The nanobody covered a patch on a PqqD family protein from Planctobacterium marinum where an exposed strand edge ran beside a largely hydrophobic groove between helices. The structures here were computed, and each mutation's effect was inferred from how the predicted interface was rated, so nothing was measured.

Target sequence: MGLVRQHNMENYNIALHSIVTHSGDHIASELDNEVVMMSIEQGEYYGLGRIGSAIWRLIAEPTKVEDVVSHLTGVYNVSFNQCQEETLAFIQHLNDKGLILICD

Starting nanobody: EVQLVESGGGLVQTGGSLRLSCTASGSISSFDSMGWYRQVPGTQYELVAGIYVFNFLSYEDSVKGRFTISRDNAKNTLYLQMNSLKPEDTGMYYCAGKHRSTGRDSWGQGTQVTVSS

Structure prediction before any mutation:
């Protein structure tokens, strides 16, 4: 039951059609309604912030990235293009840290 | 071309504190991510702390609870507050940022931190 990661991909980029969820390769808790996480394998500690925590909760189940963007633009007063760009970058950072899985 | 210049390093005793500053020649909003790296001579660079979009923060486990990364966009400055310093924290500290538009990295020239026992 080890972590199932993408293999054979050297330059995997998150896209709007990507479906993502938690990898389970972490210990997570909440502090003052924000998610904090620790990766023992990577020796790192993370704080997701307010918006990052909202995204993290949305992808607890497999979720399409474009649906995450739509949700955020419906809740926060932000421009659609900036929201899309920043959400893609954020989810890419989660993938780079091994915190999410990309579902096929 | 945004240039990064670190300051605030120095010699401090174990248990002491230092605050590193990284001032950019332009807007730090142009970076998709920024961070502080350190290197002991003859070793690889290690990421000490990072700040990403949506204020997503990362810390290397050995500095958890002792170091705090922050930024002030109005001053185009990234900070690293270092408390409870240990001799193991000794090294050259670099500020770096990844440009959103190009994906290229900008690096400062570094500031030396030396923690005596």
């Amino acid at each position: 039951m080890g972590l199932v990661r993408q293999h054979n991909m050297e330059n995997y980029n998150i896209a709007l059609h990507s479906i993502v969820t938690h990898s389970g390769d972490h210990i997570a808790s909440e502090l003052d309604n924000e998610v904090v996480m620790m990766s023992i394998e990577q020796g790192e500690y993370y704080g997701l912030g307010r918006i990052g925590s909202a995204i993290w909760r949305l992808i607890a189940e497999p979720t399409k990235v474009e649906d995450v963007v739509s949700h955020l633009t419906g809740v926060y007063n932000v421009s659609f293009n900036q929201c899309q760009e920043e959400t893609l970058a954020f989810i890419q950072h989660l993938n780079d840290k091994g915190l999410i899985l990309i579902c096929d | 071309e945004v240039q990064l210049v670190e300051s605030g390093g120095g010699l401090v005793q174990t248990g002491g504190s230092l605050r590193l500053s990284c001032t950019a020649s332009g807007s730090i909003s142009s970076f998709d991510s920024m961070g502080w790296y350190r290197q002991v001579p003859g070793t690889q660079y290690e990421l000490v702390a990072g700040i990403y979009v949506f204020n997503f923060l990362s810390y290397e486990d050995s500095v958890k609870g002792r170091f705090t990364i922050s930024r002030d966009n109005a001053k185009n400055t990234l900070y690293l507050q270092m408390n409870s310093l240990k001799p193991e924290d000794t090294g050259m500290y670099y500020c770096a940022g990844k440009h959103r538009s190009t994906g290229r990295d900008s690096w400062g020239q570094g500031t030396q931190v030396t923690v005596s026992s």

Numbering is sequential along each chain, with no antibody scheme. Mutated residues always belong to the binder, and the partners they touch belong to the target.

CDR2 made most of the starting interface. Its Val53, Phe54 and Phe56 lay against the target's helices, while the backbones of Leu57, Tyr59 and framework Asp61 hydrogen-bonded to the target's Gly47, Tyr45 and Gly43. Each round was compared with the parent, meaning the best design up to then.

Round 1 changed Val53 to Thr, where valine had rested on the target's Ala89 and Phe90. This was predicted to boost binding, and the variant became the parent. Threonine kept Phe90 and traded Ala89 for Glu86. A hydroxyl on a valine-shaped side chain may have suited the groove's polar rim.

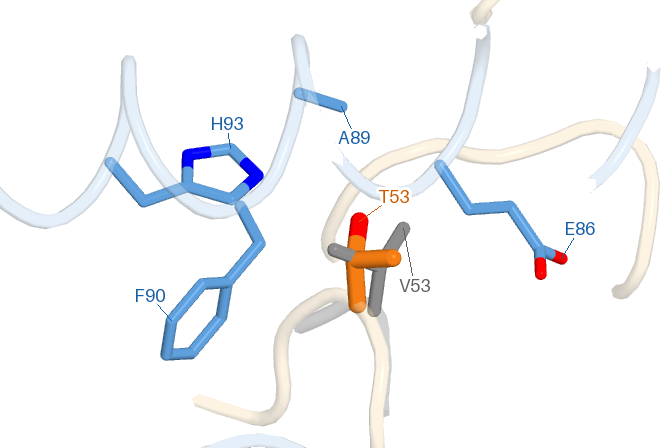
Val53 to Thr near the target's Glu86, Ala89, Phe90 and His93, with the old side chain gray, the new one orange and target residues blue. Throughout, dashed lines are the polar contacts of just the one model drawn; the discussion ignores those that don't recur across predictions.

Round 2 tried Asp32 to Thr in CDR1, which in this parent only grazed Ala89 and His93. The mutation was predicted to be neutral and was not kept. Residue 32 made a backbone hydrogen bond to His93 while the binder's Phe56 lost the target's Lys97, possibly an even trade.

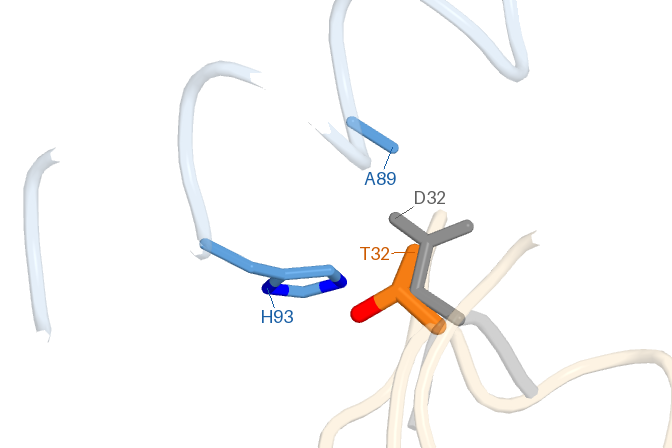
Asp32 to Thr beside the target's Ala89 and His93.

In round 3 the mutation was Phe54 to His. The phenyl ring had sat among the target's Ile51, Ile55, Glu86, Thr87 and Phe90. The swap was predicted to be severely damaging, and no reliable docked arrangement emerged. Histidine is smaller and more polar, probably a poor match for a pocket lined with isoleucines and a phenylalanine.

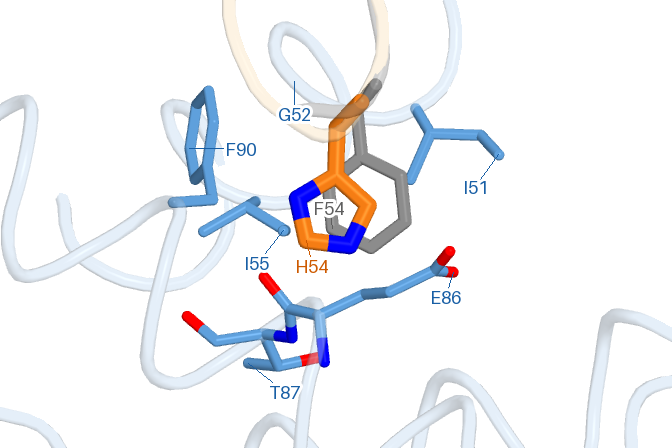
Phe54 to His, laid onto the parent's pose, among the target's Ile51, Ile55, Glu86, Thr87 and Phe90.

Round 4 took Phe56 to Ser, removing a ring that touched the target's Tyr46, Leu48, Phe90, His93, Leu94 and Lys97. Binding was predicted to diminish. Serine kept Leu48 and Phe90 and hydrogen-bonded to the Gly47 backbone, and the binder's Asp32 and Thr53 gained contacts nearby. These apparently could not make up for the lost hydrophobic surface.

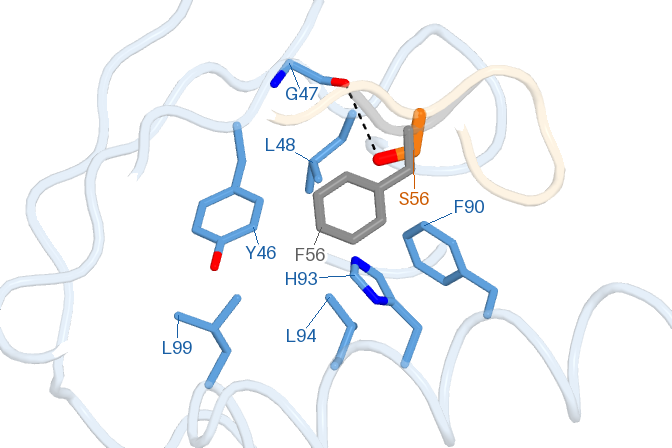
Phe56 to Ser near the target's Tyr46, Gly47, Leu48, Phe90, His93 and Leu94.

Round 5 combined Ser33 to Thr, Phe54 to Leu and Phe56 to Tyr. Ser33, in CDR1, had brushed the target's Leu3 and His93, and both phenylalanines had occupied the groove. The set was predicted to be strongly deleterious, with no dependable placement of the binder. Shrinking one anchor and adding a hydroxyl to the other were both plausible causes.

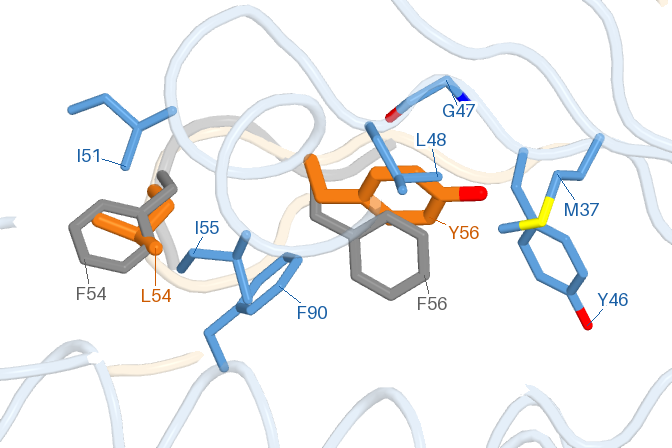
Phe56 to Tyr and Phe54 to Leu, laid onto the parent's pose, near the target's Tyr46, Leu48, Ile51, Ile55 and Phe90.

Ser33 to Gly, Phe56 to His and Asp105 to Arg made up round 6. Phe56 had packed deeply, whereas Ser33 was peripheral and CDR3's Asp105 skimmed the target's Met1 and Gly2. Predicted binding fell sharply, and the docking became uncertain. A polar ring in the groove was one suspect, though the added flexibility and charge reversal could also have mattered.

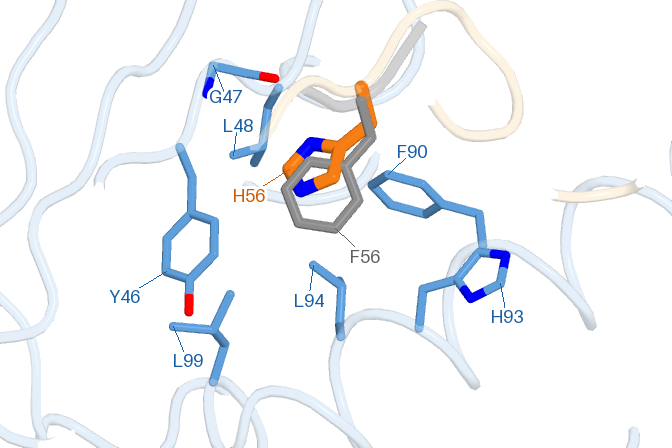
Phe56 to His, laid onto the parent's pose, near the target's Tyr46, Leu48, Phe90, His93 and Leu94.

Round 7 changed CDR3's Gly97 to Tyr, at a spot in faint contact with the target's Leu3. It was predicted to be tolerated, without gain, so the parent stayed. The tyrosine found no consistent partner, which probably explained why so much added bulk mattered so little.

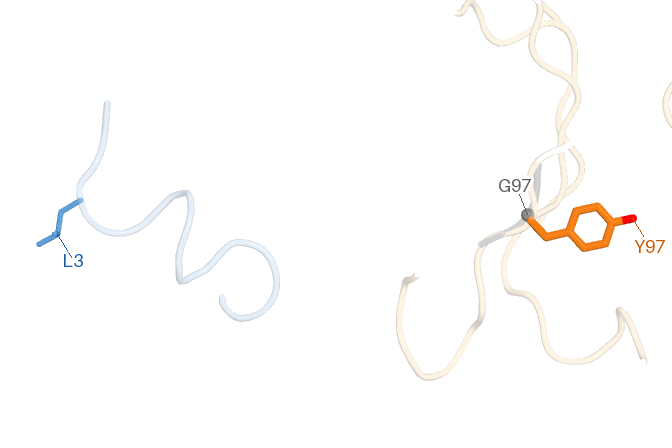
Gly97 to Tyr near the target's Leu3.

Round 8 brought Tyr52 to Phe, Leu57 to Ile and Asp105 to Met. Tyr52 had leaned on His93 and hydrogen-bonded to the target's Lys97, Leu57 had paired with the Gly47 backbone, and Asp105 had skimmed the target's N-terminus. Together they were predicted to diminish binding greatly, and no trustworthy complex resulted. Losing the tyrosine hydroxyl may have contributed, but it was never tested alone.

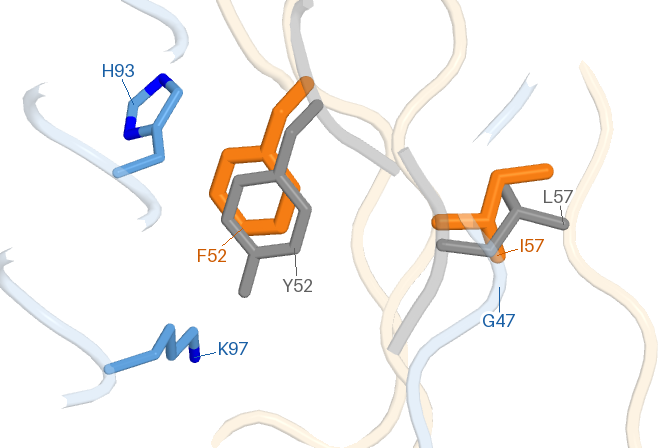
Leu57 to Ile and Tyr52 to Phe near the target's Gly47, His93 and Lys97.

Round 9 paired Phe54 to Leu, in the isoleucine-lined pocket, with Tyr59 to Gln, whose backbone had bonded to the target's Tyr45. The pair was predicted to be highly damaging, leaving the binder's position unresolved. Leucine may have underfilled the pocket, or glutamine may have supported the strand less well.

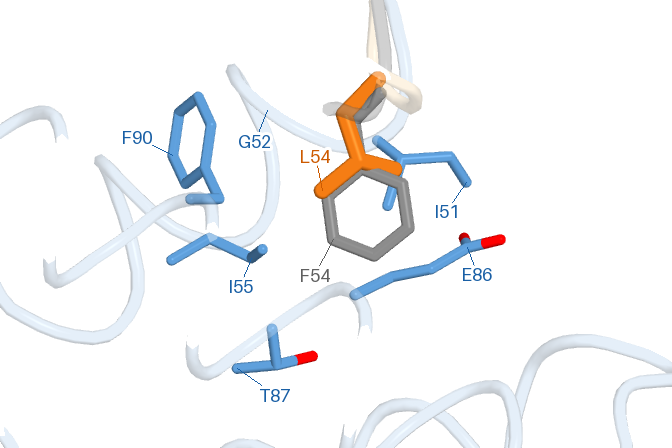
Phe54 to Leu among the target's Ile51, Ile55, Glu86, Thr87 and Phe90.

In round 10, Asn55 to Met accompanied Phe56 to Leu. Asn55 had lightly touched the target's Gly47, Leu48 and Gly49, next to the buried Phe56. A large loss of binding was predicted, again without a credible docking. Either mutation could have disturbed the tip of CDR2.

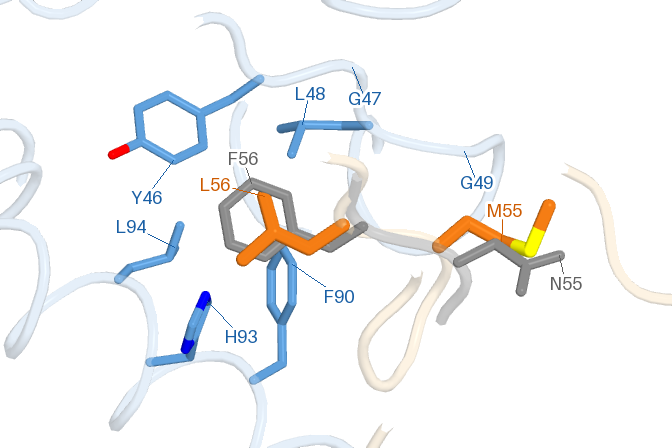
Phe56 to Leu and Asn55 to Met near the target's Tyr46, Gly47, Leu48, Gly49 and Phe90.

Round 11 made Ser33 to Ala and Asp105 to Glu, both at residues that had just reached the target's N-terminal segment, with Ser33 also near His93. The combination was predicted to be beneficial and became the parent. Ala33 packed against Leu3, Glu105 grazed it, and the binder's Asp61 gained contact with Tyr45. A methyl group may have suited the leucine better than a hydroxyl, though credit could not be divided.

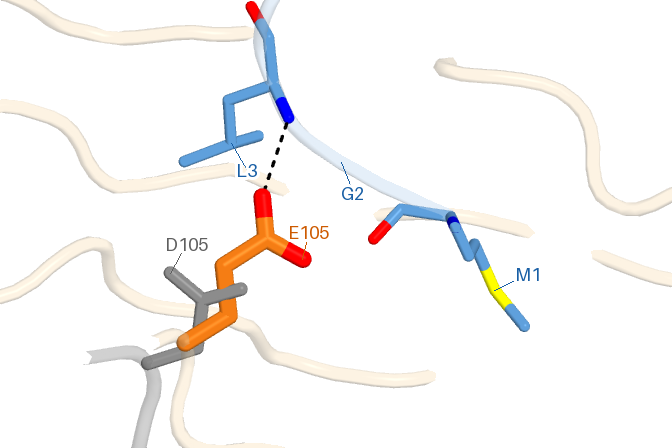
Asp105 to Glu near the target's Met1, Gly2 and Leu3.

Round 12 revisited Asp32 to Thr, now in a parent where residue 32 already had a backbone hydrogen bond to His93. This time it was predicted to be deleterious. Threonine kept that bond and touched Ala89, and the binder's Arg100 formed a salt bridge with Glu86, but Asp61 lost Tyr45. The contacts did not clearly explain the drop.

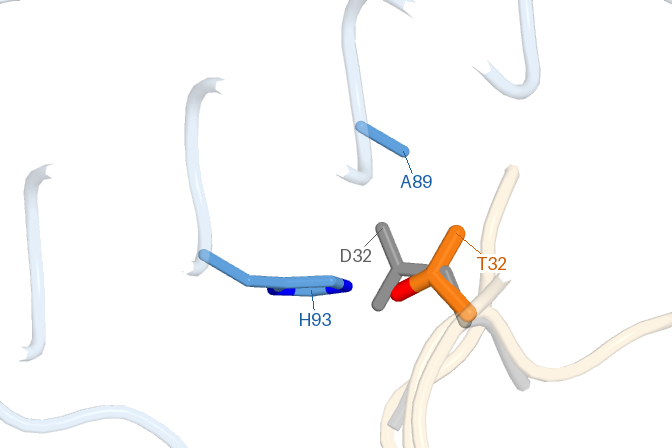
Asp32 to Thr next to the target's Ala89 and His93.

Round 13 tested Phe56 to Leu alone, where the ring touched Tyr46, Leu48, Phe90, His93 and Leu94. It was predicted to diminish binding severely. Leucine no longer reached His93 or Leu94, and the binder's Asp61 lost its packing against Gly43. Since even serine had cost less in an earlier parent, leucine's branched shape was a likelier problem than size alone.

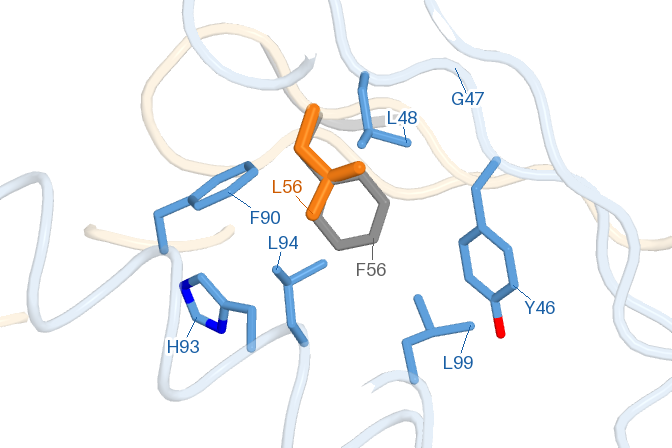
Phe56 to Leu among the target's Tyr46, Leu48, Phe90, His93 and Leu94.

Round 14 changed Asn55 to Thr, at the residue skirting the target's Gly47, Leu48 and Gly49. The mutation was predicted to be very damaging. Those light contacts remained, and the binder's Thr53 even gained a hydrogen bond to the Glu86 backbone, so the contacts offered no explanation. Asparagine readily adopts turn conformations that β-branched threonine resists, and it may have been shaping the loop.

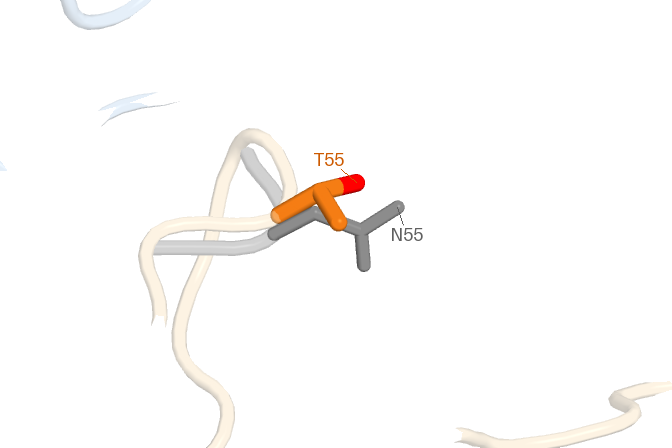
Asn55 to Thr, with no target residue close enough to be drawn.

Round 15 joined Tyr52 to Leu, Asn55 to Asp and Phe56 to Leu, altering the partner of the target's His93 and Lys97, the loop tip and a groove anchor. The trio was predicted to be strongly deleterious and could not be placed reliably. Leu56 had been costly by itself, so little could be learned about the others.

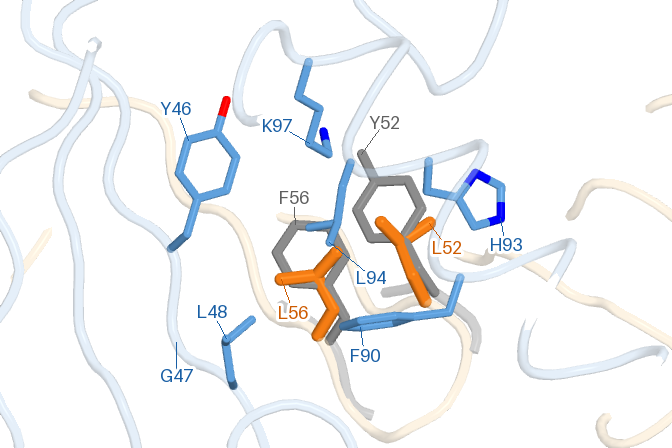
Phe56 to Leu and Tyr52 to Leu near the target's Tyr46, Leu48, Phe90, His93, Leu94 and Lys97.

Round 16 took Phe56 to Met, again replacing the ring that lay between Tyr46, Leu48, Phe90, His93 and Leu94. This was predicted to be advantageous and was carried forward. Methionine gave up His93 but kept the rest, while the binder's Asp32 met Ala89 and Thr53 packed and hydrogen-bonded against Glu86. A long, flexible, unbranched chain could apparently reach Leu94, which serine and leucine had missed.

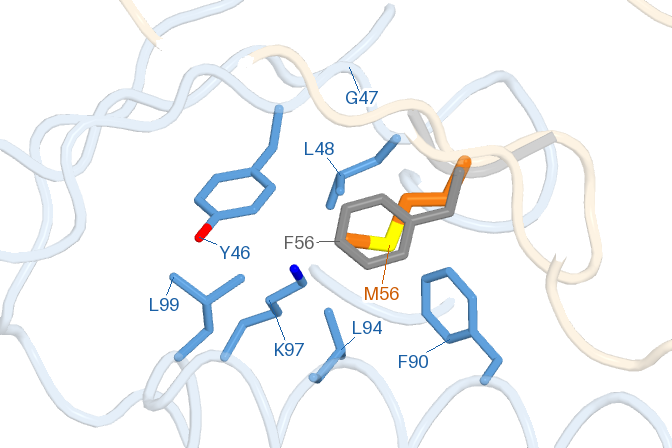
Phe56 to Met among the target's Tyr46, Leu48, Phe90 and Leu94.

Round 17 introduced Asp32 to Glu, Thr53 to Pro and Tyr59 to Trp. Asp32 had contacted Ala89 and His93, Thr53 had hydrogen-bonded to the target backbone at Glu86 and Phe90, and Tyr59 had paired with Tyr45. The set was predicted to boost binding and gave a new parent. Glu32 hydrogen-bonded to His93, Pro53 packed against Ala89, Phe90 and His93, and Trp59 added packing on Tyr45 to the backbone bond. Some contacts with the target's Gly2, Leu3 and Val4 disappeared. A stiffer loop or the broader ring may have helped, but neither was isolated.

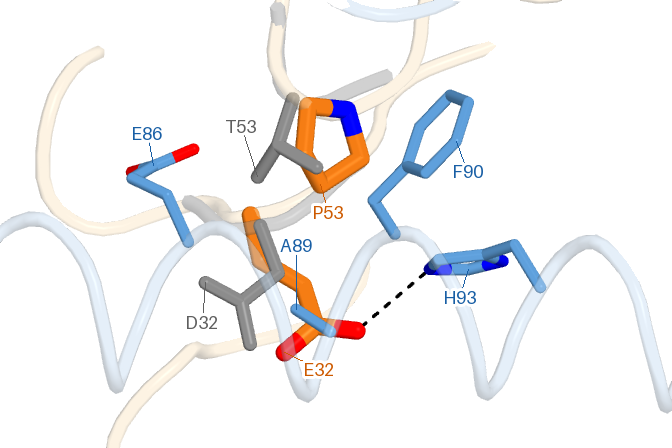
Thr53 to Pro and Asp32 to Glu near the target's Glu86, Ala89, Phe90 and His93.

Round 18 combined Phe54 to His, Asn55 to Glu and Arg104 to Tyr. Phe54 had filled its pocket, Asn55 had grazed Gly47, and CDR3's Arg104 had no lasting partner. Binding was predicted to diminish greatly. His54 stayed in the pocket and hydrogen-bonded to Thr87, Glu55 touched only lightly, Tyr104 found no partner, and the binder's Arg100 lost its salt bridge to Glu86. Both CDR2 mutations were suspects, given the single substitutions at those positions.

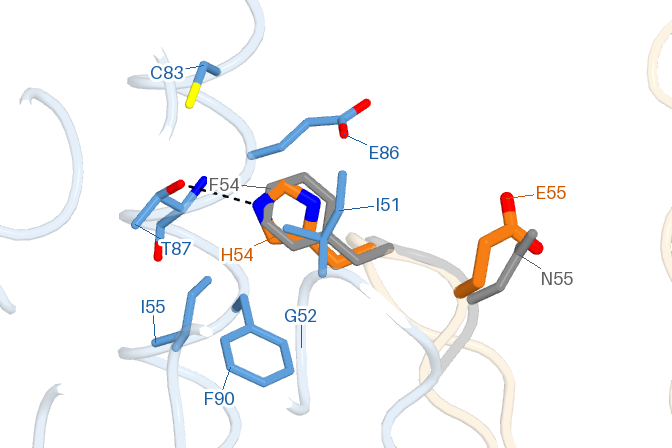
Phe54 to His and Asn55 to Glu near the target's Ile51, Ile55, Glu86, Thr87 and Phe90.

The best design overall came from round 17, carrying Glu32, Ala33, Pro53, Met56, Trp59 and Glu105. It had a confidently modelled interface and was predicted to bind far better than the start.

Final nanobody: EVQLVESGGGLVQTGGSLRLSCTASGSISSFEAMGWYRQVPGTQYELVAGIYPFNMLSWEDSVKGRFTISRDNAKNTLYLQMNSLKPEDTGMYYCAGKHRSTGRESWGQGTQVTVSS

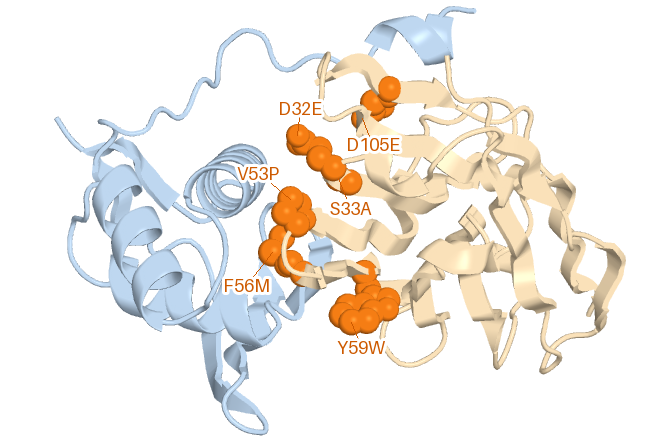
The final complex, with the target pale blue, the binder pale orange and side chains that differ from the start as orange spheres.

The predictions favored a binder that filled this target's groove while pairing with its strand edge. That meant Phe54 in the pocket formed by the target's Ile51, Ile55 and Phe90, and a hydrophobe at binder position 56 long enough to reach Leu94, ideally methionine. Between them, Asn55 was best left alone despite its faint contacts. Binder positions 57, 59 and 61 supplied the backbone pairing, with a large aromatic at 59 covering the target's Tyr45.

Around the rim, the favored design had compact Pro53 against the helix, Glu32 bonding to the target's His93, Tyr52 to its Lys97 and Arg100 to its Glu86, though these were less well established individually. The predictions argued against histidine at binder position 54, serine or leucine at 56 and threonine at 55, and showed no benefit from threonine at 32 or added bulk at 97.